The target here is a BrnT family toxin from a cyanobacterium (Cyanophyceae), and the sequence may be only one domain of it. BrnT proteins are the toxin half of a bacterial toxin-antitoxin pair.

Target: MFPLQKEAEMVFFDPLAIHDLDPGCITEERFIAVGMGNMGSLLVVIYTLRGEVIRLISARRATKQERKTYEKGI

The site is mostly greasy, with charges around it. Its centre is the stretch from Val11 to Ala17, flanked by Ile18 and His19, the Met36 to Gly40 segment, and strand residues such as Tyr47, Leu49 and Ile54. Glu9, Glu52, Arg67 and Glu71 supply charge, and the chain ends nearby at Gly73 and Ile74.

The binder is a 92-residue helical miniprotein. Helices 2 and 3 make most of the contacts, and helix 5 adds a few.

Starting binder: EESKEEKIEKILSLMVKLASGDITSKERKSYQKEIRKLLKESGLAKEFREAYREFAKEGYDDKKGAKEVIKKQKNSEIERIFSTYLAAMLNQ

Predicted starting complex, target first:
Amino acid sequence: MFPLQKEAEMVFFDPLAIHDLDPGCITEERFIAVGMGNMGSLLVVIYTLRGEVIRLISARRATKQERKTYEKGI
Amino acid sequence: EESKEEKIEKILSLMVKLASGDITSKERKSYQKEIRKLLKESGLAKEFREAYREFAKEGYDDKKGAKEVIKKQKNSEIERIFSTYLAAMLNQ
């Protein structure tokens, strides 16, 4: 279990989460989710899909700019 | 064009589907995108985000904290949407 993994799982329940393709990895399909984890922290979660199963790769707290983007998108 | 109430009814339906947990990643992304769109078109998105942020601080498995967030909502439309989502999550 990597740091923030439990918090990162909650991002997928945020009704306002934003999903996008991770442009930094062209050799495999990776995705970025930006959403609210538990404890009220906005997280950026990198994940991939194995079939229909989400596999978390990493998570970190969102930067100020990423938070602005999340808030503007709503 | 859809009325505000029609948009809210769609939001409620999508919230229940999102909470179900028996959905694909593609469906999840689609539902979340549509919820964002409808909340924005209804003028409710910012107020919902603030309510959800407060809910997330309490942890969604803490019923007492979640109920306090709901009680603080002055906008009955936000209260209705949030209560529906919480109820759906607790039934899963």

Everything below, structures and better-or-worse calls alike, was computed; nobody measured any binding. Each candidate was compared with the running best at that point.

### Arg36 to Glu

What Arg36 to Glu produced, where the target is concerned, was weaker predicted binding, so the edit was dropped. Arg36, on helix 2 of the binder, had hydrogen-bonded to the backbone of target Leu16 and packed against Leu16, Ile18 and Ile74. Glu36 could not be placed reliably in the model. The reversed charge probably could not replace what the arginine was doing.

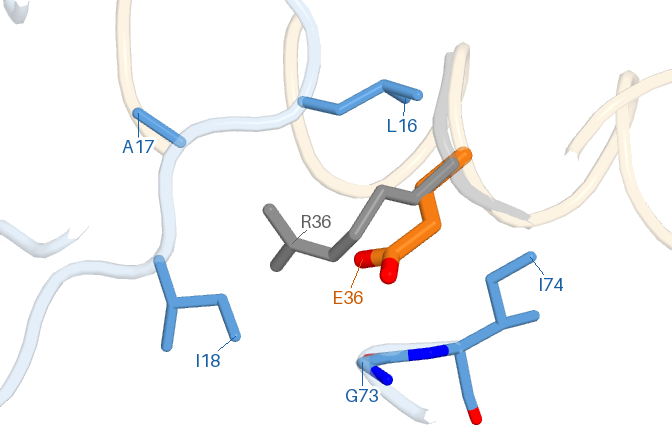
Close-up of Arg36 to Glu, old side chain gray, new one orange, with target residues Leu16, Ala17, Ile18, Gly73 and Ile74 in blue. Dashes in these pictures mark polar contacts in a single prediction; the description keeps to bonds found in a majority of the models.

### Lys40 to Arg

The next substitution was Lys40 to Arg, and its predicted standing was level with the running best, which stayed in place. Lys40, further along helix 2, rested on target Ile74. Arg40 kept that contact and added a hydrogen bond to the backbone of Gly73. Both side chains are long and positively charged, which may be why so little changed.

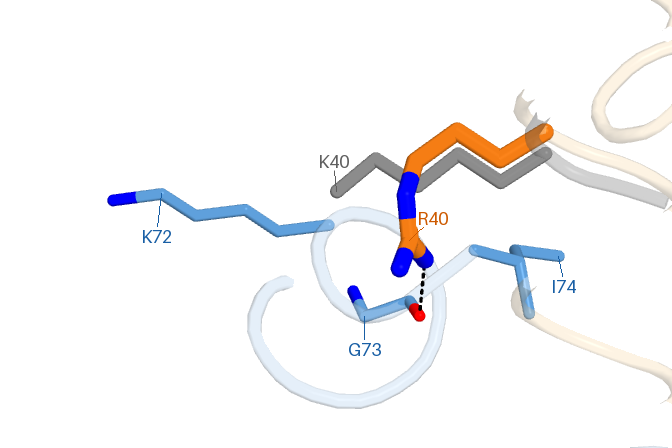
Close-up of Lys40 to Arg, with target residues Lys72, Gly73 and Ile74.

### Thr24 to Arg

Now, when it comes to Thr24 to Arg, predicted binding to the target got better, and the edit was carried forward. Thr24 sits in the loop before helix 2, where it had only touched target Glu52. Arg24 formed a salt bridge with Glu9, while its backbone hydrogen-bonded with the backbone of Ile54. Nearby, Ile23 now met Glu9 and Phe13, and the backbone of Lys26 paired with that of Glu52. A positive charge opposite Glu9 is a likely part of the gain.

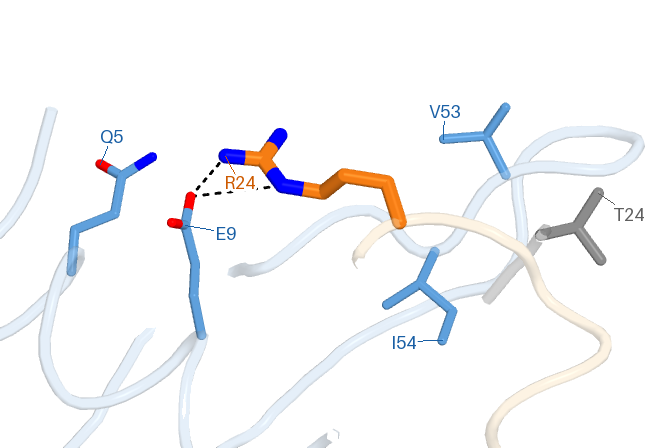
Close-up of Thr24 to Arg, the old binder laid onto the new pose, with target residues Gln5, Glu9, Val53 and Ile54.

### Tyr52 to Phe

Benchmarked against the running best, the Tyr52 to Phe variant ranked about equally for predicted binding and was not adopted. Tyr52, on helix 3, packed on target Asp14, Pro15 and Met36. Phe52 kept all three and added Met10. The pose shifted, though, and Arg24 gave up its salt bridge with Glu9 for contacts with Phe31 and Leu49. Phenylalanine keeps the aromatic ring, which may be why the ranking held, but the shift makes that hard to judge.

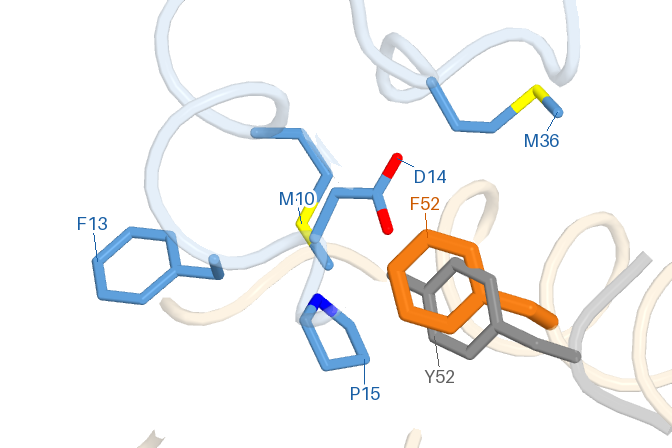
Close-up of Tyr52 to Phe, with target residues Met10, Phe13, Asp14, Pro15 and Met36.

### Arg36 to Phe

Taken alone, the Arg36 to Phe variant was predicted to bind the target less tightly than the running best, so Arg36 stayed. By now that arginine hydrogen-bonded to the backbone of both Leu16 and Gly73 and packed on Ile18. Phe36 kept only a packing contact with Gly73. The pose moved as well, and Arg24 again lost Glu9. A phenylalanine side chain cannot hydrogen-bond to the backbone as arginine did, which probably counted against it.

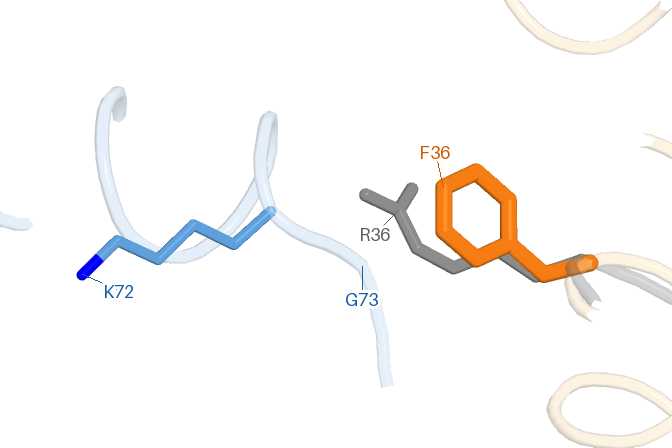
Close-up of Arg36 to Phe, the old binder laid onto the new pose, with target residues Lys72 and Gly73.

### Phe48 to Tyr

What Phe48 to Tyr produced, where the target is concerned, was much weaker predicted binding, and the edit was rejected. Phe48, on helix 3, packed on target Pro15 and Leu16, and Tyr48 packed on the same two residues. The contact lists therefore don't explain so large a drop. One guess is that the added hydroxyl was poorly tolerated in a greasy spot.

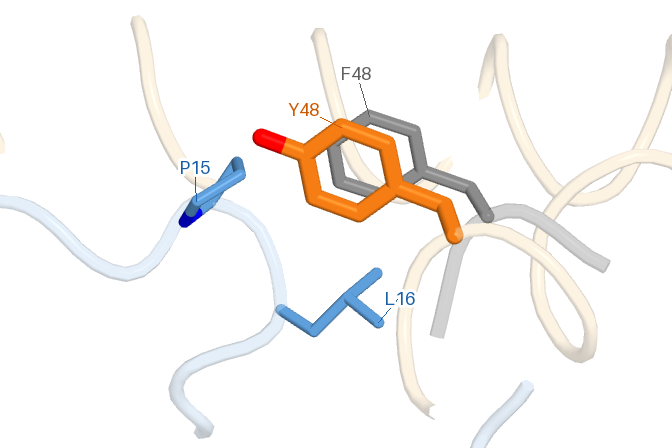
Close-up of Phe48 to Tyr, with target residues Pro15 and Leu16.

### Ile23 to Leu

The substitution here was Ile23 to Leu, and in the predictions it roughly matched the running best, which was kept. Ile23, in the loop beside Arg24, had touched target Glu9 and Phe13. Leu23 held no lasting contact with the target. Since the prediction hardly moved, those touches were probably worth little.

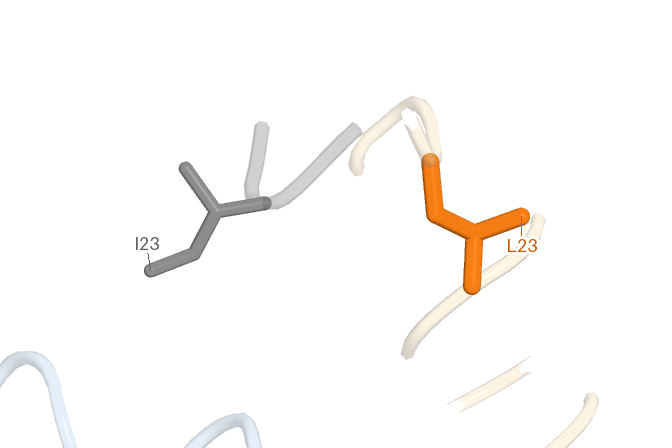
Close-up of Ile23 to Leu, the old binder laid onto the new pose; no target residue is close enough to be drawn.

### Tyr85 to Val

Now, when it comes to Tyr85 to Val, predicted binding to the target got worse, and Tyr85 was retained. This helix 5 tyrosine hydrogen-bonded to the backbone of target Phe13 and packed on Pro15. Val85 made only marginal contact with Phe13. Valine is smaller and has no polar group in its side chain, so losing both interactions is the likely reason.

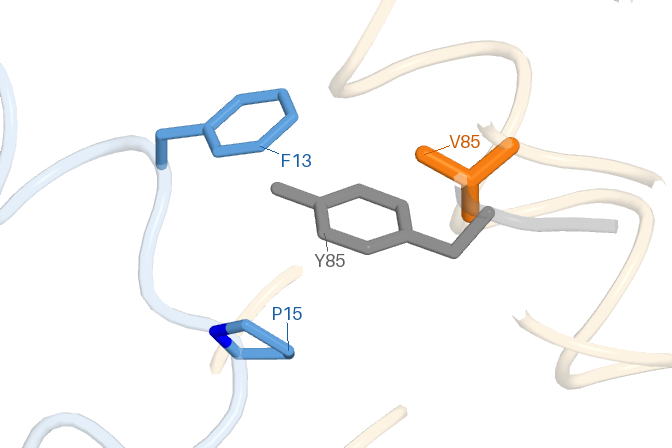
Close-up of Tyr85 to Val, with target residues Phe13 and Pro15.

### Tyr60 to Met

Benchmarked against the running best, the Tyr60 to Met variant ranked about equally for predicted binding and went no further. Tyr60, in the loop after helix 3, packed on target Met10 and Asn38 and hydrogen-bonded to the backbone of Gly37. Met60 held on to Met10 alone. The lost contacts apparently mattered little, perhaps because methionine still offers a greasy surface to Met10.

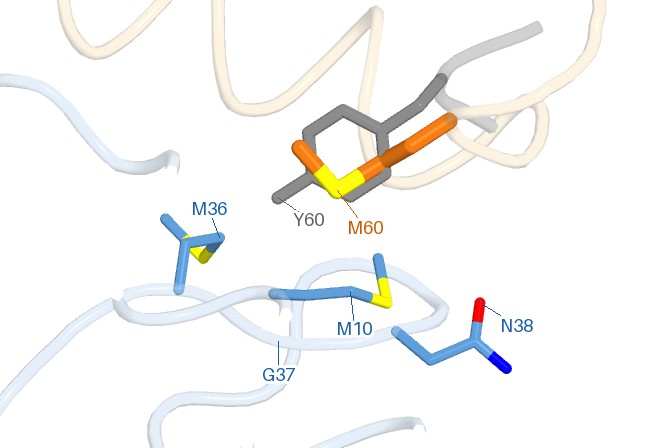
Close-up of Tyr60 to Met, with target residues Met10, Met36, Gly37 and Asn38.

### Ala45 to Ser

Taken alone, the Ala45 to Ser variant was predicted to bind the target about as tightly as the running best, which remained unchanged. Ala45, on helix 3, rested against target Ile74; Ser45 had no stable contact. Lys40 also lost its hydrogen bond to the backbone of Gly73. Serine is nearly as small as alanine, which may be why the swap was tolerated.

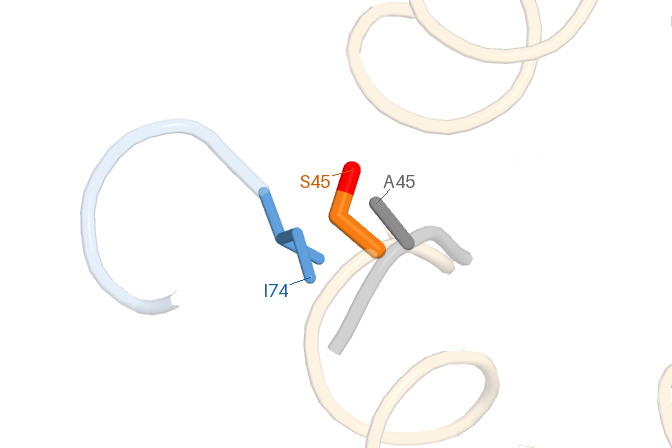
Close-up of Ala45 to Ser, with target residue Ile74.

### Gln32 to Lys

What Gln32 to Lys produced, where the target is concerned, was much weaker predicted binding, so Gln32 stayed. This helix 2 glutamine hydrogen-bonded to the backbone of target Val11, Phe12 and Asp14 and to His19, and packed on Phe12. Lys32 kept the bonds to Asp14 and His19 but lost those to Val11 and Phe12. Arg24 also lost its salt bridge with Glu9. The thinner hydrogen bonding is a plausible cause, though the loop changes cloud the picture.

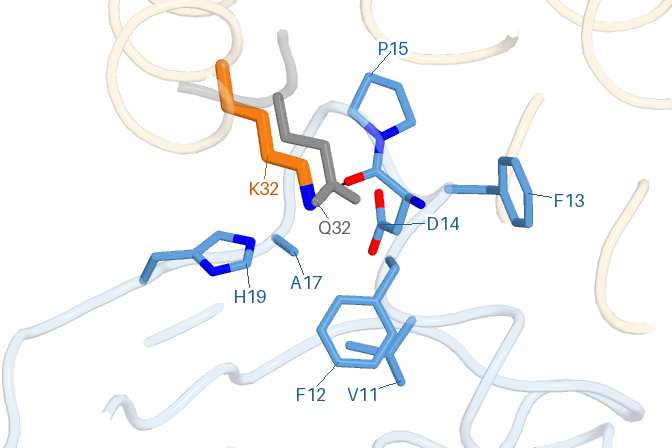
Close-up of Gln32 to Lys, with target residues Val11, Phe12, Phe13, Asp14, Pro15, Ala17 and His19.

### Arg53 to Glu

This candidate carried the substitution Arg53 to Glu, and it was predicted to outperform the running best, whose place it took. Arg53, on helix 3, had a salt bridge with target Glu71. Glu53 paired with Arg67 instead and packed on Met36, though it also sat close to the like charge of Glu71. The new pairing with Arg67 may outweigh that repulsion.

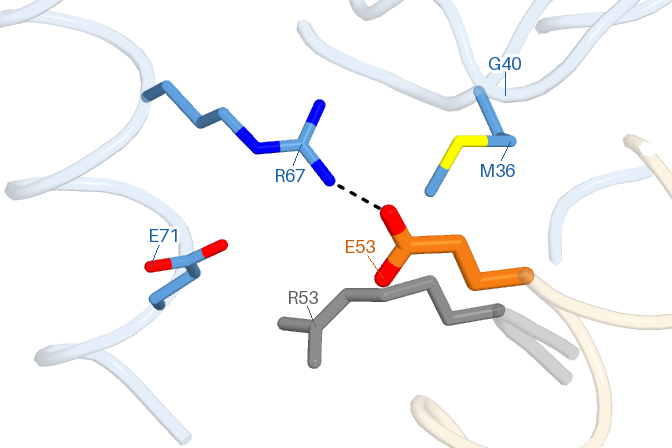
Close-up of Arg53 to Glu, with target residues Met36, Gly40, Arg67 and Glu71.

### Tyr52 to Phe, with Glu53 in place

Now, when it comes to Tyr52 to Phe on this background, predicted binding to the target got worse, and the edit was left out. Phe52 packed on the same Asp14, Pro15 and Met36 as the tyrosine. Elsewhere, Arg49 lost its contact with Glu71 and Tyr60 its hydrogen bond to the backbone of Gly37. Those losses may have contributed, but the contacts at position 52 itself explain nothing.

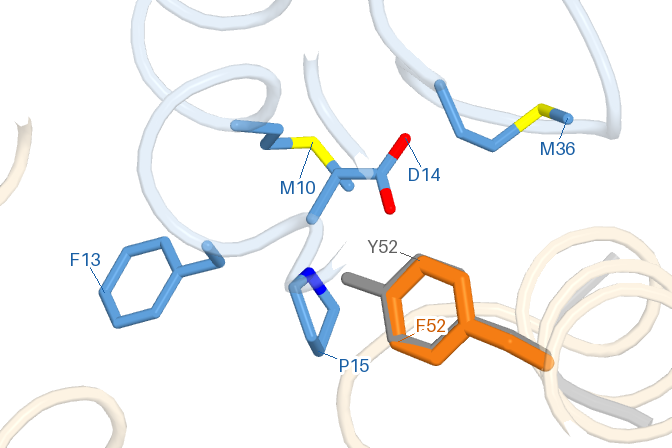
Close-up of Tyr52 to Phe, with target residues Met10, Phe13, Asp14, Pro15 and Met36.

### Lys29 to Thr

Benchmarked against the running best, the Lys29 to Thr variant ranked higher for predicted binding and became the new running best. Lys29, on helix 2, had packed on target His19 and Phe31. Thr29 packed on Phe12, His19, Tyr47 and Ile54, while Met89 on helix 5 let go of Phe13. A small, uncharged side chain probably suits this largely greasy patch better than a lysine.

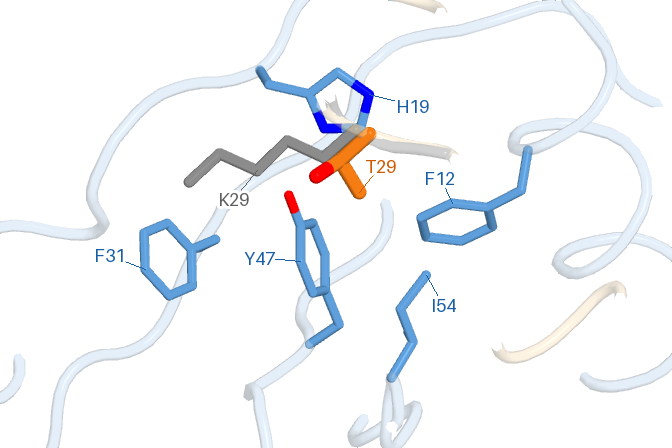
Close-up of Lys29 to Thr, with target residues Phe12, His19, Phe31, Tyr47 and Ile54.

### Tyr52 to Phe, with Glu53 and Thr29 in place

Taken alone, this Tyr52 to Phe variant was predicted to bind the target less tightly than the running best, so Tyr52 was kept. Phe52 again matched the tyrosine's contacts with Asp14, Pro15 and Met36. Tyr60 even gained a hydrogen bond to the backbone of Met36, and Met89 returned to Phe13. The contacts do not account for the drop.

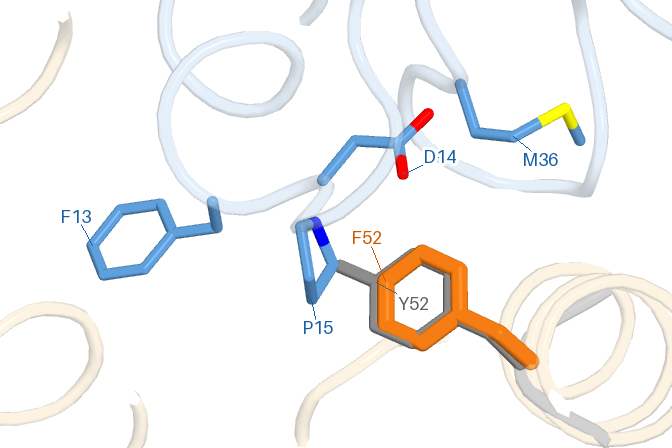
Close-up of Tyr52 to Phe, with target residues Phe13, Asp14, Pro15 and Met36.

### Arg49 to Ala

What Arg49 to Ala produced, where the target is concerned, was essentially unaltered predicted binding, and the running best stood. Arg49, on helix 3, packed on target Leu16, Tyr70, Glu71 and Ile74. Ala49 reached only Ile74, and Lys40 lost its contact there too. Arg49 seems to contribute less than its contacts suggest.

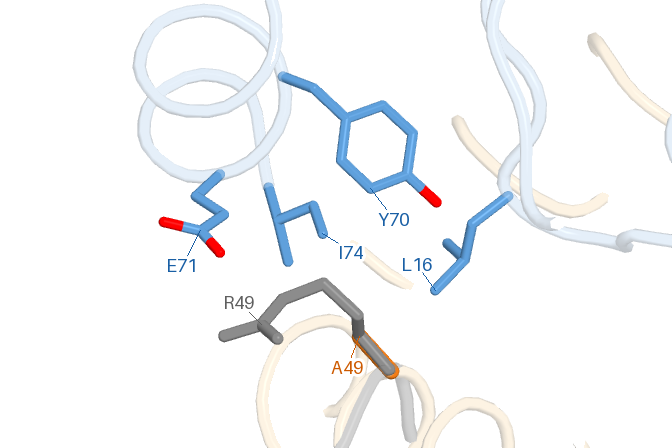
Close-up of Arg49 to Ala, with target residues Leu16, Tyr70, Glu71 and Ile74.

### Ala45 to Tyr

The substitution this time was Ala45 to Tyr, and it was predicted to fall far below the running best, so Ala45 stayed. Tyr45 swapped the contact with Ile74 for packing on Leu16 and Gly73 and a hydrogen bond to the backbone of Tyr70. Around it, Leu39 lost Leu16, while Lys40 and Arg49 lost Ile74. The much larger side chain probably disturbed its neighbours more than its own contacts repaid.

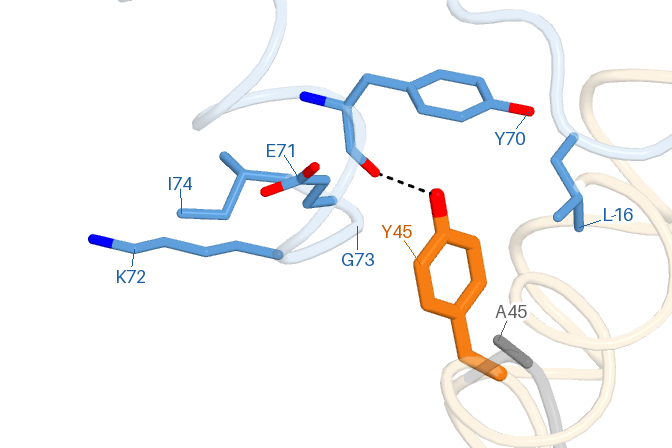
Close-up of Ala45 to Tyr, with target residues Leu16, Tyr70, Glu71, Lys72, Gly73 and Ile74.

### Gln32 to Val

Now, when it comes to Gln32 to Val, predicted binding to the target got much worse, and the edit was discarded. Gln32 still hydrogen-bonded to His19 and to the backbone of Val11, Phe12 and Asp14. Val32 packed on Pro15, Ala17 and His19 but made none of those bonds, which a valine side chain cannot form. That loss is the likely reason.

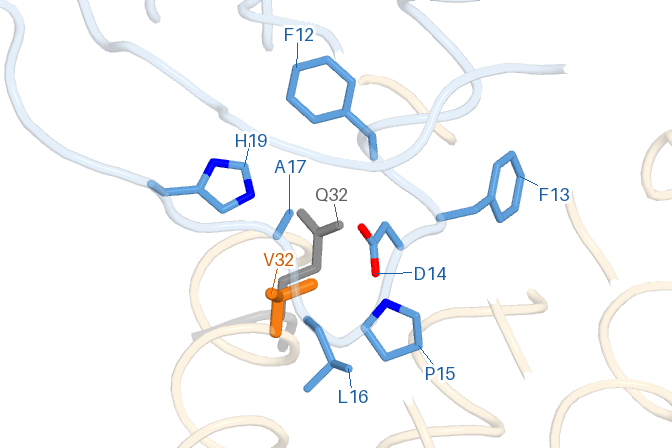
Close-up of Gln32 to Val, with target residues Phe12, Phe13, Asp14, Pro15, Leu16, Ala17 and His19.

### Where it ended up

The overall best was the candidate that brought in Lys29 to Thr, on top of Thr24 to Arg and Arg53 to Glu. It was predicted to bind far better than the starting design, and the model was confident about its interface.

Final binder: EESKEEKIEKILSLMVKLASGDIRSKERTSYQKEIRKLLKESGLAKEFREAYEEFAKEGYDDKKGAKEVIKKQKNSEIERIFSTYLAAMLNQ

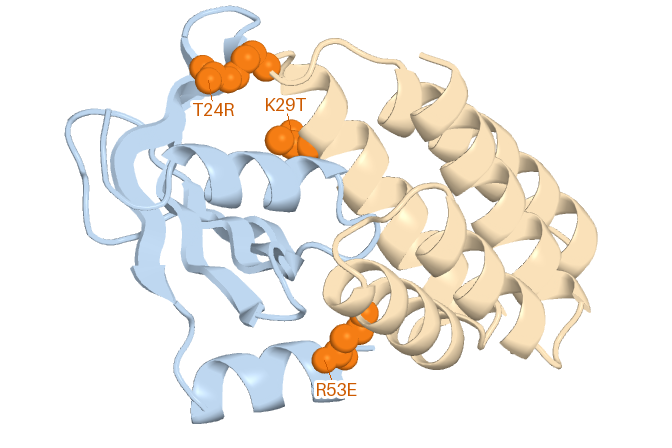
The whole final complex, target pale blue and binder pale orange, with the side chains that differ from the start as orange spheres.

### What this target wants from a binder

The predictions favor a polar anchor in the middle of helix 2. Gln32 hydrogen-bonds along the Val11 to Asp14 backbone and to His19, and both lysine and valine there cost a lot. Arg36 comes next, reaching the backbone of Leu16 and Gly73; neither glutamate nor phenylalanine could stand in for it.

Around Pro15, they favor aromatic side chains, but not interchangeable ones. Phe48 was preferred to tyrosine, and Tyr85 to valine. Tyr52 is less certain: phenylalanine came out level once and worse twice, and never ahead.

At the edges, charge should match the neighbourhood. Arginine at 24 suits Glu9, and glutamate at 53 suits Arg67 even with Glu71 close by. Where Phe12, His19, Tyr47 and Ile54 meet, compact Thr29 was favored over lysine.

Position 45 should stay small: serine was tolerated, tyrosine was not. Positions 23, 40, 49 and 60 each accepted the one change tried, so they look like the freer places to vary. The things to avoid are losing the hydrogen bonds of Gln32 and Arg36, and forcing bulk in beside Ile74. A longer contact list is not proof of a better design either, since several of these predictions did not follow the contacts.